Q: The target is SycN, a type III secretion chaperone from Betaproteobacteria. Its sequence is: MSNGYADIALAEFCQRNRLPELRFDSQGLCHLLLDGDLPVTLRNVPQRQRVTVIVQVQPQLPDHPSRAWLEASLSAALNPMLDDQPGLGWHPEMGVVAYAHLDQSPDTAAQLETTLAQLAEWVRDWRETHAR

The starting binder is an antibody Fv: VH: QVQLQQSDAELVKPGASVKISCKASGYNFTNNAMHWAKQKPEQGLEWIGYINPYTGGTKYNEKFKGKATLTADKSSSTAYMQLNSLTSEDSAVYFCKRNSKNHWGQGTTLTVSS VL: DIQMTQSPASLSVSVGETVTITCRASENIFAMLAWYQQKQGKSPQLLVYAASMLADGVPSRFSGSGSGTQYSLKINSLQSEDFGSYYCQHSLSRPETFGGGTRLEIK

Folding the sequences together gives this model.
Amino acid sequence: MSNGYADIALAEFCQRNRLPELRFDSQGLCHLLLDGDLPVTLRNVPQRQRVTVIVQVQPQLPDHPSRAWLEASLSAALNPMLDDQPGLGWHPEMGVVAYAHLDQSPDTAAQLETTLAQLAEWVRDWRETHAR
Amino acid sequence: QVQLQQSDAELVKPGASVKISCKASGYNFTNNAMHWAKQKPEQGLEWIGYINPYTGGTKYNEKFKGKATLTADKSSSTAYMQLNSLTSEDSAVYFCKRNSKNHWGQGTTLTVSS
Amino acid sequence: DIQMTQSPASLSVSVGETVTITCRASENIFAMLAWYQQKQGKSPQLLVYAASMLADGVPSRFSGSGSGTQYSLKINSLQSEDFGSYYCQHSLSRPETFGGGTRLEIK
């Protein structure tokens, strides 16, 4: 049942957005590129009955991050602990990423679309404000 | 309580310049881009551009390059938009807004009259 | 640039009626769409973000829906304070263009 929600949600997302039928790979990942400059990774975590939406904020850490950048990034990293979204983190292959978890439900497809929209908007705000 | 307080309405002659202010309170000014929009009477809204208040970096709608200049003063938490070489086509209400969090100033009416 | 086509341009309705306003994008905007209400002489106020999420303090009689290029704002059981102008805006790319607006008037 829980794997079905993630697969159904991805299929419905693709249909709503007239995308080719995307699928999760053997590692539970699905990649797409929004508007040519927002790399998105969807992660299916079947053992937790969750899907994680991941948007690349930037490909590399700043070489010499400002205090403002550090304070903003560390504050955003606390969002999940405070039951807020998105979280922020660093991954050696994906770069600086913003992420949000989706709860399993029959509404997962609608939640995927709205969550991605919110995350993409958050990342665009970040890029406008926190260049380094 | 987030608040964006814009400067008072302006009545100016063609060819002049005007500087509209937007004073922010209730949030971290330097961590949020400030956007500006134009609304002509009887018409819709146009996005002008934004400023990064920390770096001073800007991005403009091509229609407004050369017309609008955006600046910010971190110490007073105030963003500014200067409009140059005014014509009657610049008569409009101008709004500042906080990035995608969508708090708007009250608007500043500019009337360019010969 | 992404063009936003909003309809109708104006609508005359009575209190208690249900209204639907539509907004069409010239290309897929992935639900990166906001709806604003603007009363005469006032600034726009956010109603809906991410196509379907109500902003804080917005009454539940407002709802947003849609995906891809087609989006709608619905107002159930219209109240006297709901009259004014309504605008959509995409946030996918720059410039972030607005729809032409819908003026909602008392019949």

Where does it sit?

A: It lies across helical residues from E113 to T129 and reaches N17, L34 and D35. A model that predicts structures supplies every pose and binding outcome here, so nothing is measured. H: and L: mark the antibody's heavy and light chains, each numbered sequentially, while target residues have no prefix.

Q: What do H:N31G and L:L92N do?

A: They are predicted to diminish binding. Glycine in CDR-H1 gives up most of the packing against H130. In CDR-L3, asparagine keeps leucine's contacts with D35 and R124 and adds a hydrogen bond to D35, but the pair still falls short of the start.

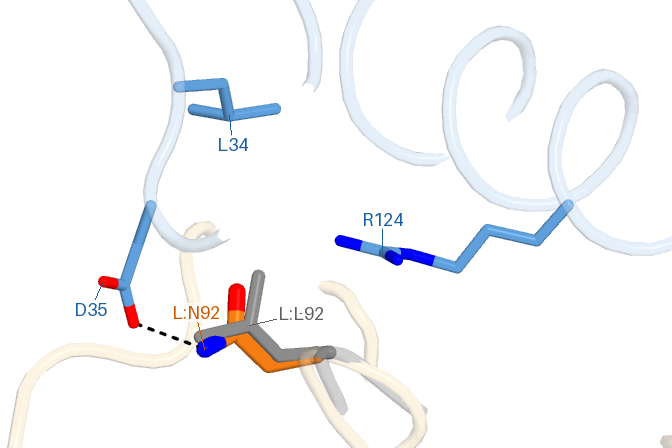
L:L92N beside L34, D35 and R124, with the old side chain gray, the new one orange and target residues blue. Dashes in these pictures mark polar contacts in a single prediction; the text goes by what most predictions agree on, which may be fewer bonds.

Q: How about H:Y50R with L:L92K?

A: This variant is predicted to bind far more weakly. Originally H:Y50 rests against E128 and L:L92 against D35. Positive charges might seem suited to those acids, but the variant cannot be placed reliably, so its contacts are unknown.

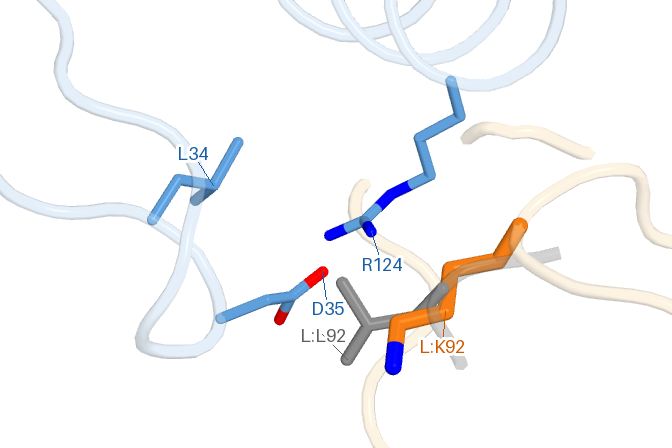
L:L92K with L34, D35 and R124.

Q: And L:N28G alone?

A: It is predicted to bind worse. This CDR-L1 asparagine hydrogen-bonds to both the side chain and backbone of N17, which glycine hardly reaches. A new backbone hydrogen bond from L:F30 to N17 apparently does not compensate.

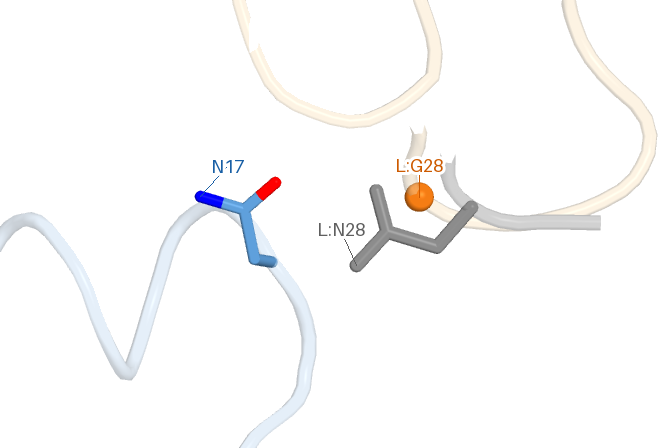
L:N28G beside N17.

Q: What happens with H:N31F, L:Y49R, L:S91H and L:L92I?

A: Together they are predicted to diminish binding sharply. H:F31 trades H130 for A68 and T129, and framework L:R49 trades Q118 packing for an E121 salt bridge. CDR-L3 loses the L:S91 hydrogen bond to E121 and the L:L92 packing against D35, which may outweigh those gains.

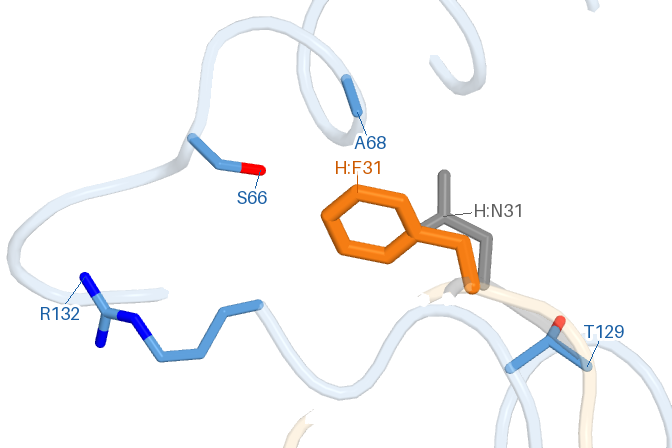
H:N31F near A68 and T129, with the old binder overlaid on the new pose.

Q: What about H:N52F, H:Y54W, L:Y49L and L:L92G?

A: The variant is predicted to bind much worse and has no dependable pose. Phenylalanine cannot reproduce the H:N52 hydrogen bonds to the backbone of E128 and T129. Side chains meeting S66, A68, Q118 and D35 also change, so the cause is unresolved.

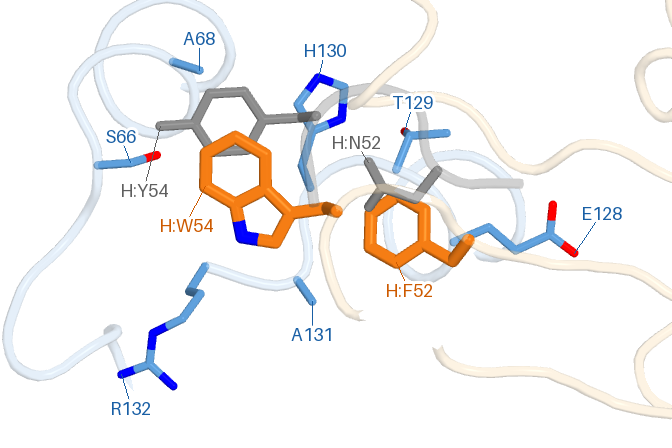
H:N52F and H:Y54W near S66, A68, E128 and T129.

Q: And H:N31V, H:N32Y, H:S100G and L:L92P?

A: Predicted binding is far weaker, and the placement is uncertain. In the starting design, CDR-H3's H:S100 hydrogen-bonds to D125, and the L:L92 backbone to R124. Glycine removes a hydroxyl and proline constrains the backbone, though the substitutions near T129 and H130 could matter too.

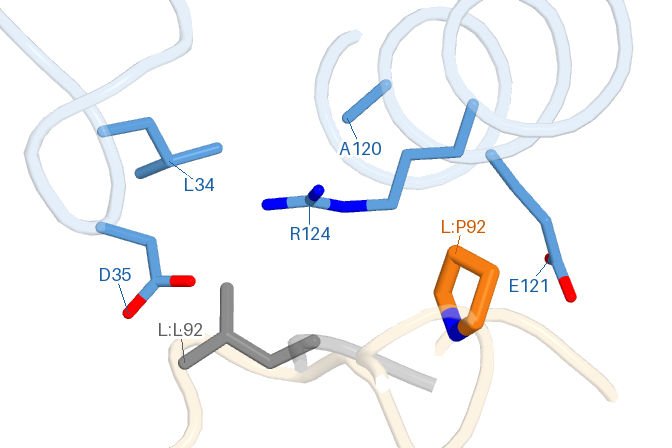
L:L92P near D35 and R124, with the variant overlaid on the earlier design's pose.

Q: How do H:N32V, H:K101R, L:N28R and L:F30V fare?

A: They are predicted to diminish binding greatly. H:R101 gains an E121 salt bridge, and H:V32 stays peripheral. However, L:R28 loses the hydrogen bond to N17's side chain, and L:V30 meets F13 instead of N17 and L34, suggesting a poorer CDR-L1 fit.

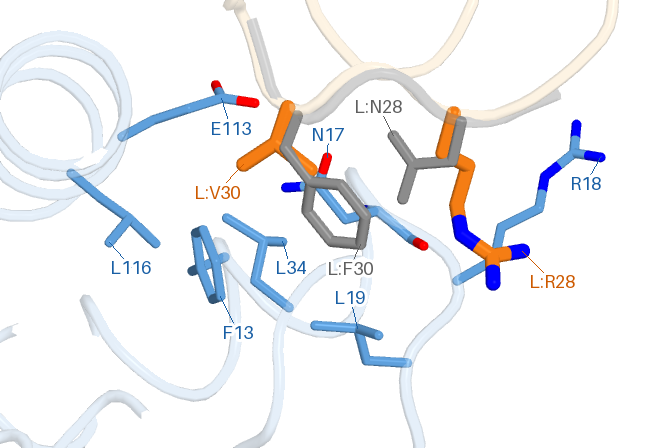
L:F30V and L:N28R with F13, N17 and L34.

Q: What does L:M32V do?

A: It is predicted to boost binding, and this variant becomes the current lead. Methionine in CDR-L1 lies against A117, A120 and E121, while valine keeps A117 and E121. A shorter, less flexible side chain may settle more easily against this helix.

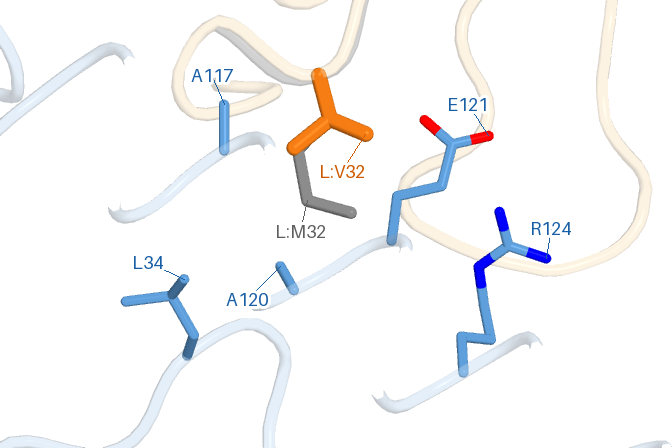
L:M32V beside A117, A120 and E121.

Q: What if H:K101T is added?

A: That variant is predicted to bind more weakly than the current lead. In the lead's pose, lysine forms a salt bridge with E121, which threonine replaces with a hydrogen bond. H:A33 and H:N52 also lose their T129 contacts, although H:N31 and H:S100 gain hydrogen bonds.

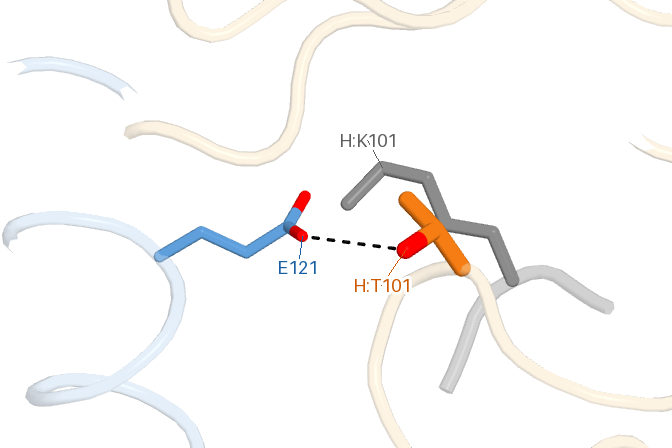
H:K101T beside E121.

Q: And H:N32A with H:G57E?

A: The pair is predicted to bind better, so both join L:M32V in the current lead. The contacts do not explain why. H:A32 only grazes T129, as asparagine did, CDR-H2's position 57 makes no lasting contact either way, and H:K101 loses its salt bridge.

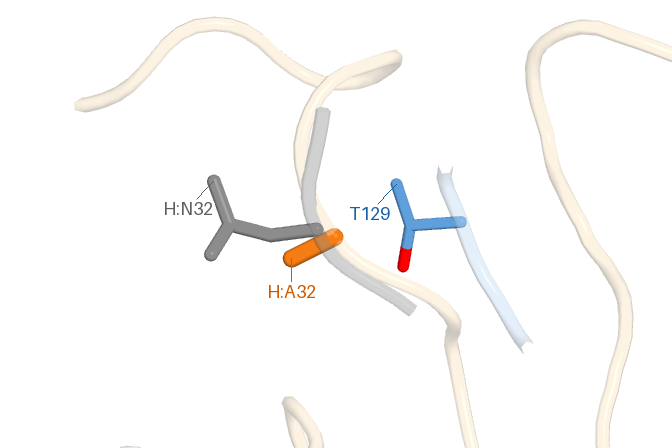
H:N32A beside T129.

Q: What about H:N31S?

A: Predicted binding is essentially unchanged, so the current lead stays. Both small polar side chains merely brush T129 and H130.

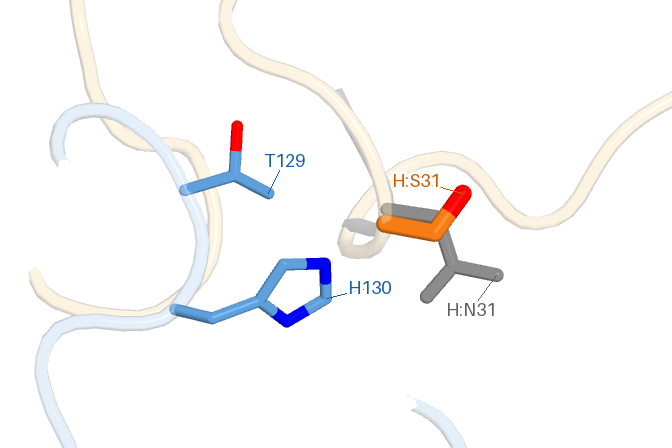
H:N31S with T129 and H130.

Q: What comes of H:S100I, L:E27D, L:S91N and L:L92P?

A: This variant is predicted to bind far worse. Isoleucine loses the H:S100 hydrogen bonds to D125, L:N91 rests against R124 without serine's bonds to E121 and R124, and proline leaves D35. The salt bridge from L:R94 to E128 also disappears. L:D27 avoids the like charge of D35, apparently too little to compensate.

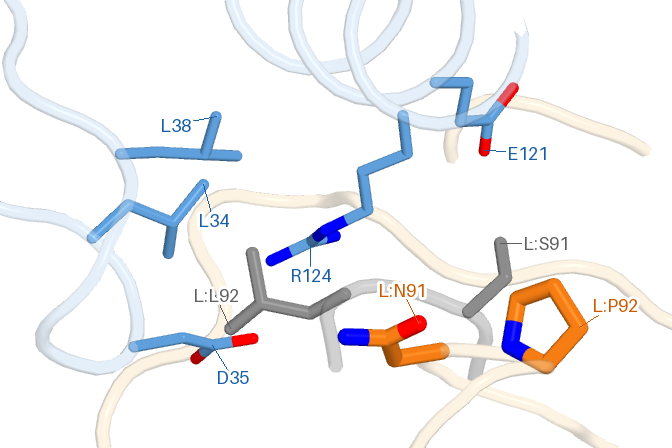
L:S91N and L:L92P near D35, E121 and R124.

Q: How about H:H35Y, L:N28R, L:S52T and L:S91F?

A: They are predicted to diminish binding substantially. H:Y35 keeps a hydrogen bond to E128, L:T52 gains one to T114, and L:R28 exchanges its bond to N17's side chain for contacts including a D35 salt bridge. L:F91 loses serine's bonds to E121 and R124, perhaps being too bulky, though its effect is not isolated.

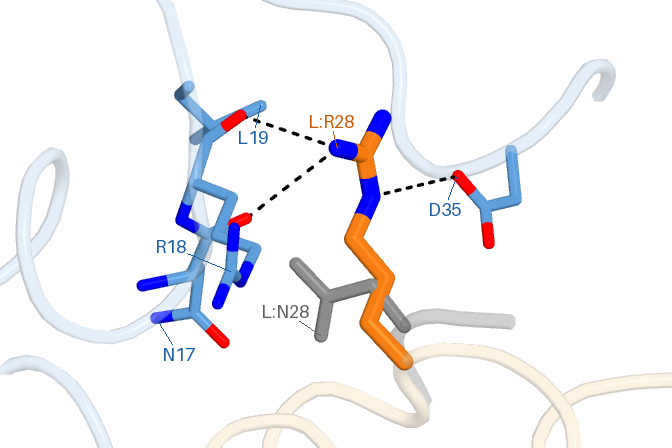
L:N28R with N17, R18, L19 and D35.

Q: And H:N31S, H:T55N, H:K101T and L:E96L?

A: The variant is predicted to bind more tightly, and all four substitutions enter the current lead. The H:S31 backbone now hydrogen-bonds to T129, and H:T101 bonds to E121, which lysine had stopped contacting. H:N55, like threonine, stays off the target. L:L96 gives up a salt bridge with R124, while L:R94 gains one with D125.

Removing a negative charge may suit this largely acidic helix. Alone, on earlier leads, H:N31S is neutral and H:K101T unfavorable, so the gain may come from the other two or from the combination.

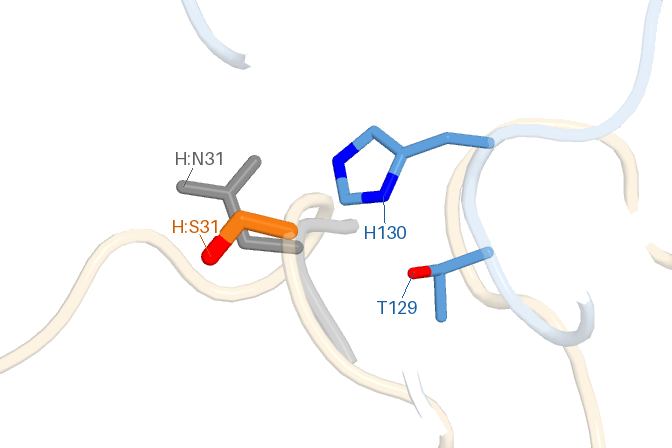
H:N31S beside T129 and H130.

Q: What do H:A32G, H:Y50F, H:N52P and L:A31L do?

A: They are predicted to diminish binding. H:G32, H:F50 and L:L31 keep their predecessors' contacts with T129, E128 and E113, respectively. Proline loses the H:N52 hydrogen bond to E128's backbone, and H:S31 loses its bond to T129. Those losses may contribute, even though H:A33 regains contact with both residues.

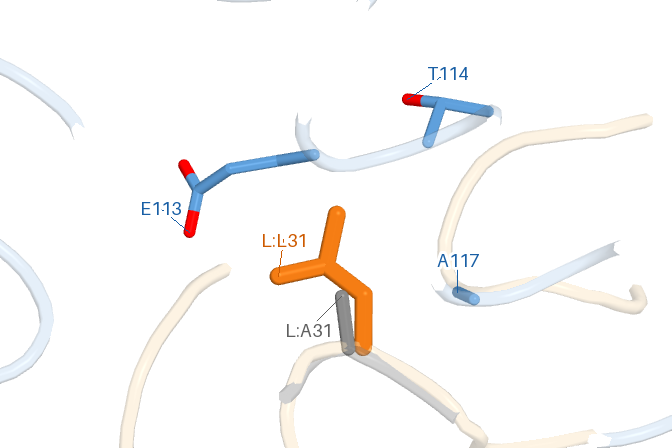
L:A31L near E113, T114 and A117.

Q: Which design is best overall?

A: The one carrying H:N31S, H:N32A, H:T55N, H:G57E, H:K101T, L:M32V and L:E96L. It is predicted to bind far better than the start, with a confidently modelled interface. Its sequence is: VH: QVQLQQSDAELVKPGASVKISCKASGYNFTSAAMHWAKQKPEQGLEWIGYINPYNGETKYNEKFKGKATLTADKSSSTAYMQLNSLTSEDSAVYFCKRNSTNHWGQGTTLTVSS VL: DIQMTQSPASLSVSVGETVTITCRASENIFAVLAWYQQKQGKSPQLLVYAASMLADGVPSRFSGSGSGTQYSLKINSLQSEDFGSYYCQHSLSRPLTFGGGTRLEIK

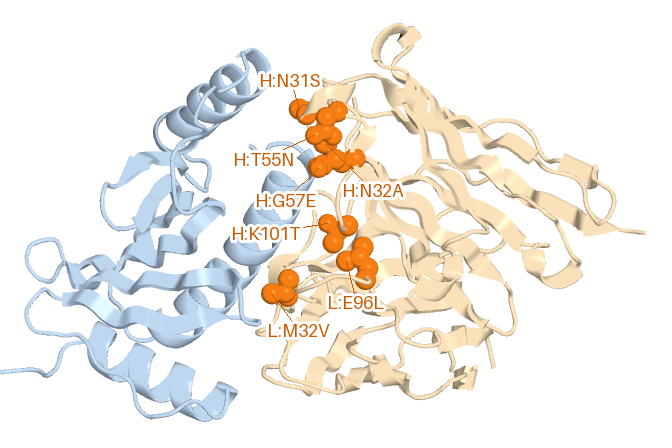
The final complex, with the target pale blue, the binder pale orange and side chains that differ from the start as orange spheres.

Q: What does this target want from a binder?

A: The predictions favor compact polar residues along the acidic helix: L:S91 and H:T101 at E121, H:S100 at D125, and H:H35 and H:N52 at E128. L:R94 supplies a positive charge for D125 and E128, and L:N28 hydrogen-bonds to N17. Around these, they favor hydrophobic packing from a small L:V32 at A117, aromatic L:F30 at F13 and L34, H:Y50 at E128 and L:L92 at D35.

They disfavor removing the L:N28 side chain. Enlarging L:S91 or replacing L:L92, H:N52 or H:S100 also looks risky, although that evidence comes only from combined substitutions. A new salt bridge does not appear to be worth giving up the established hydrogen bonds.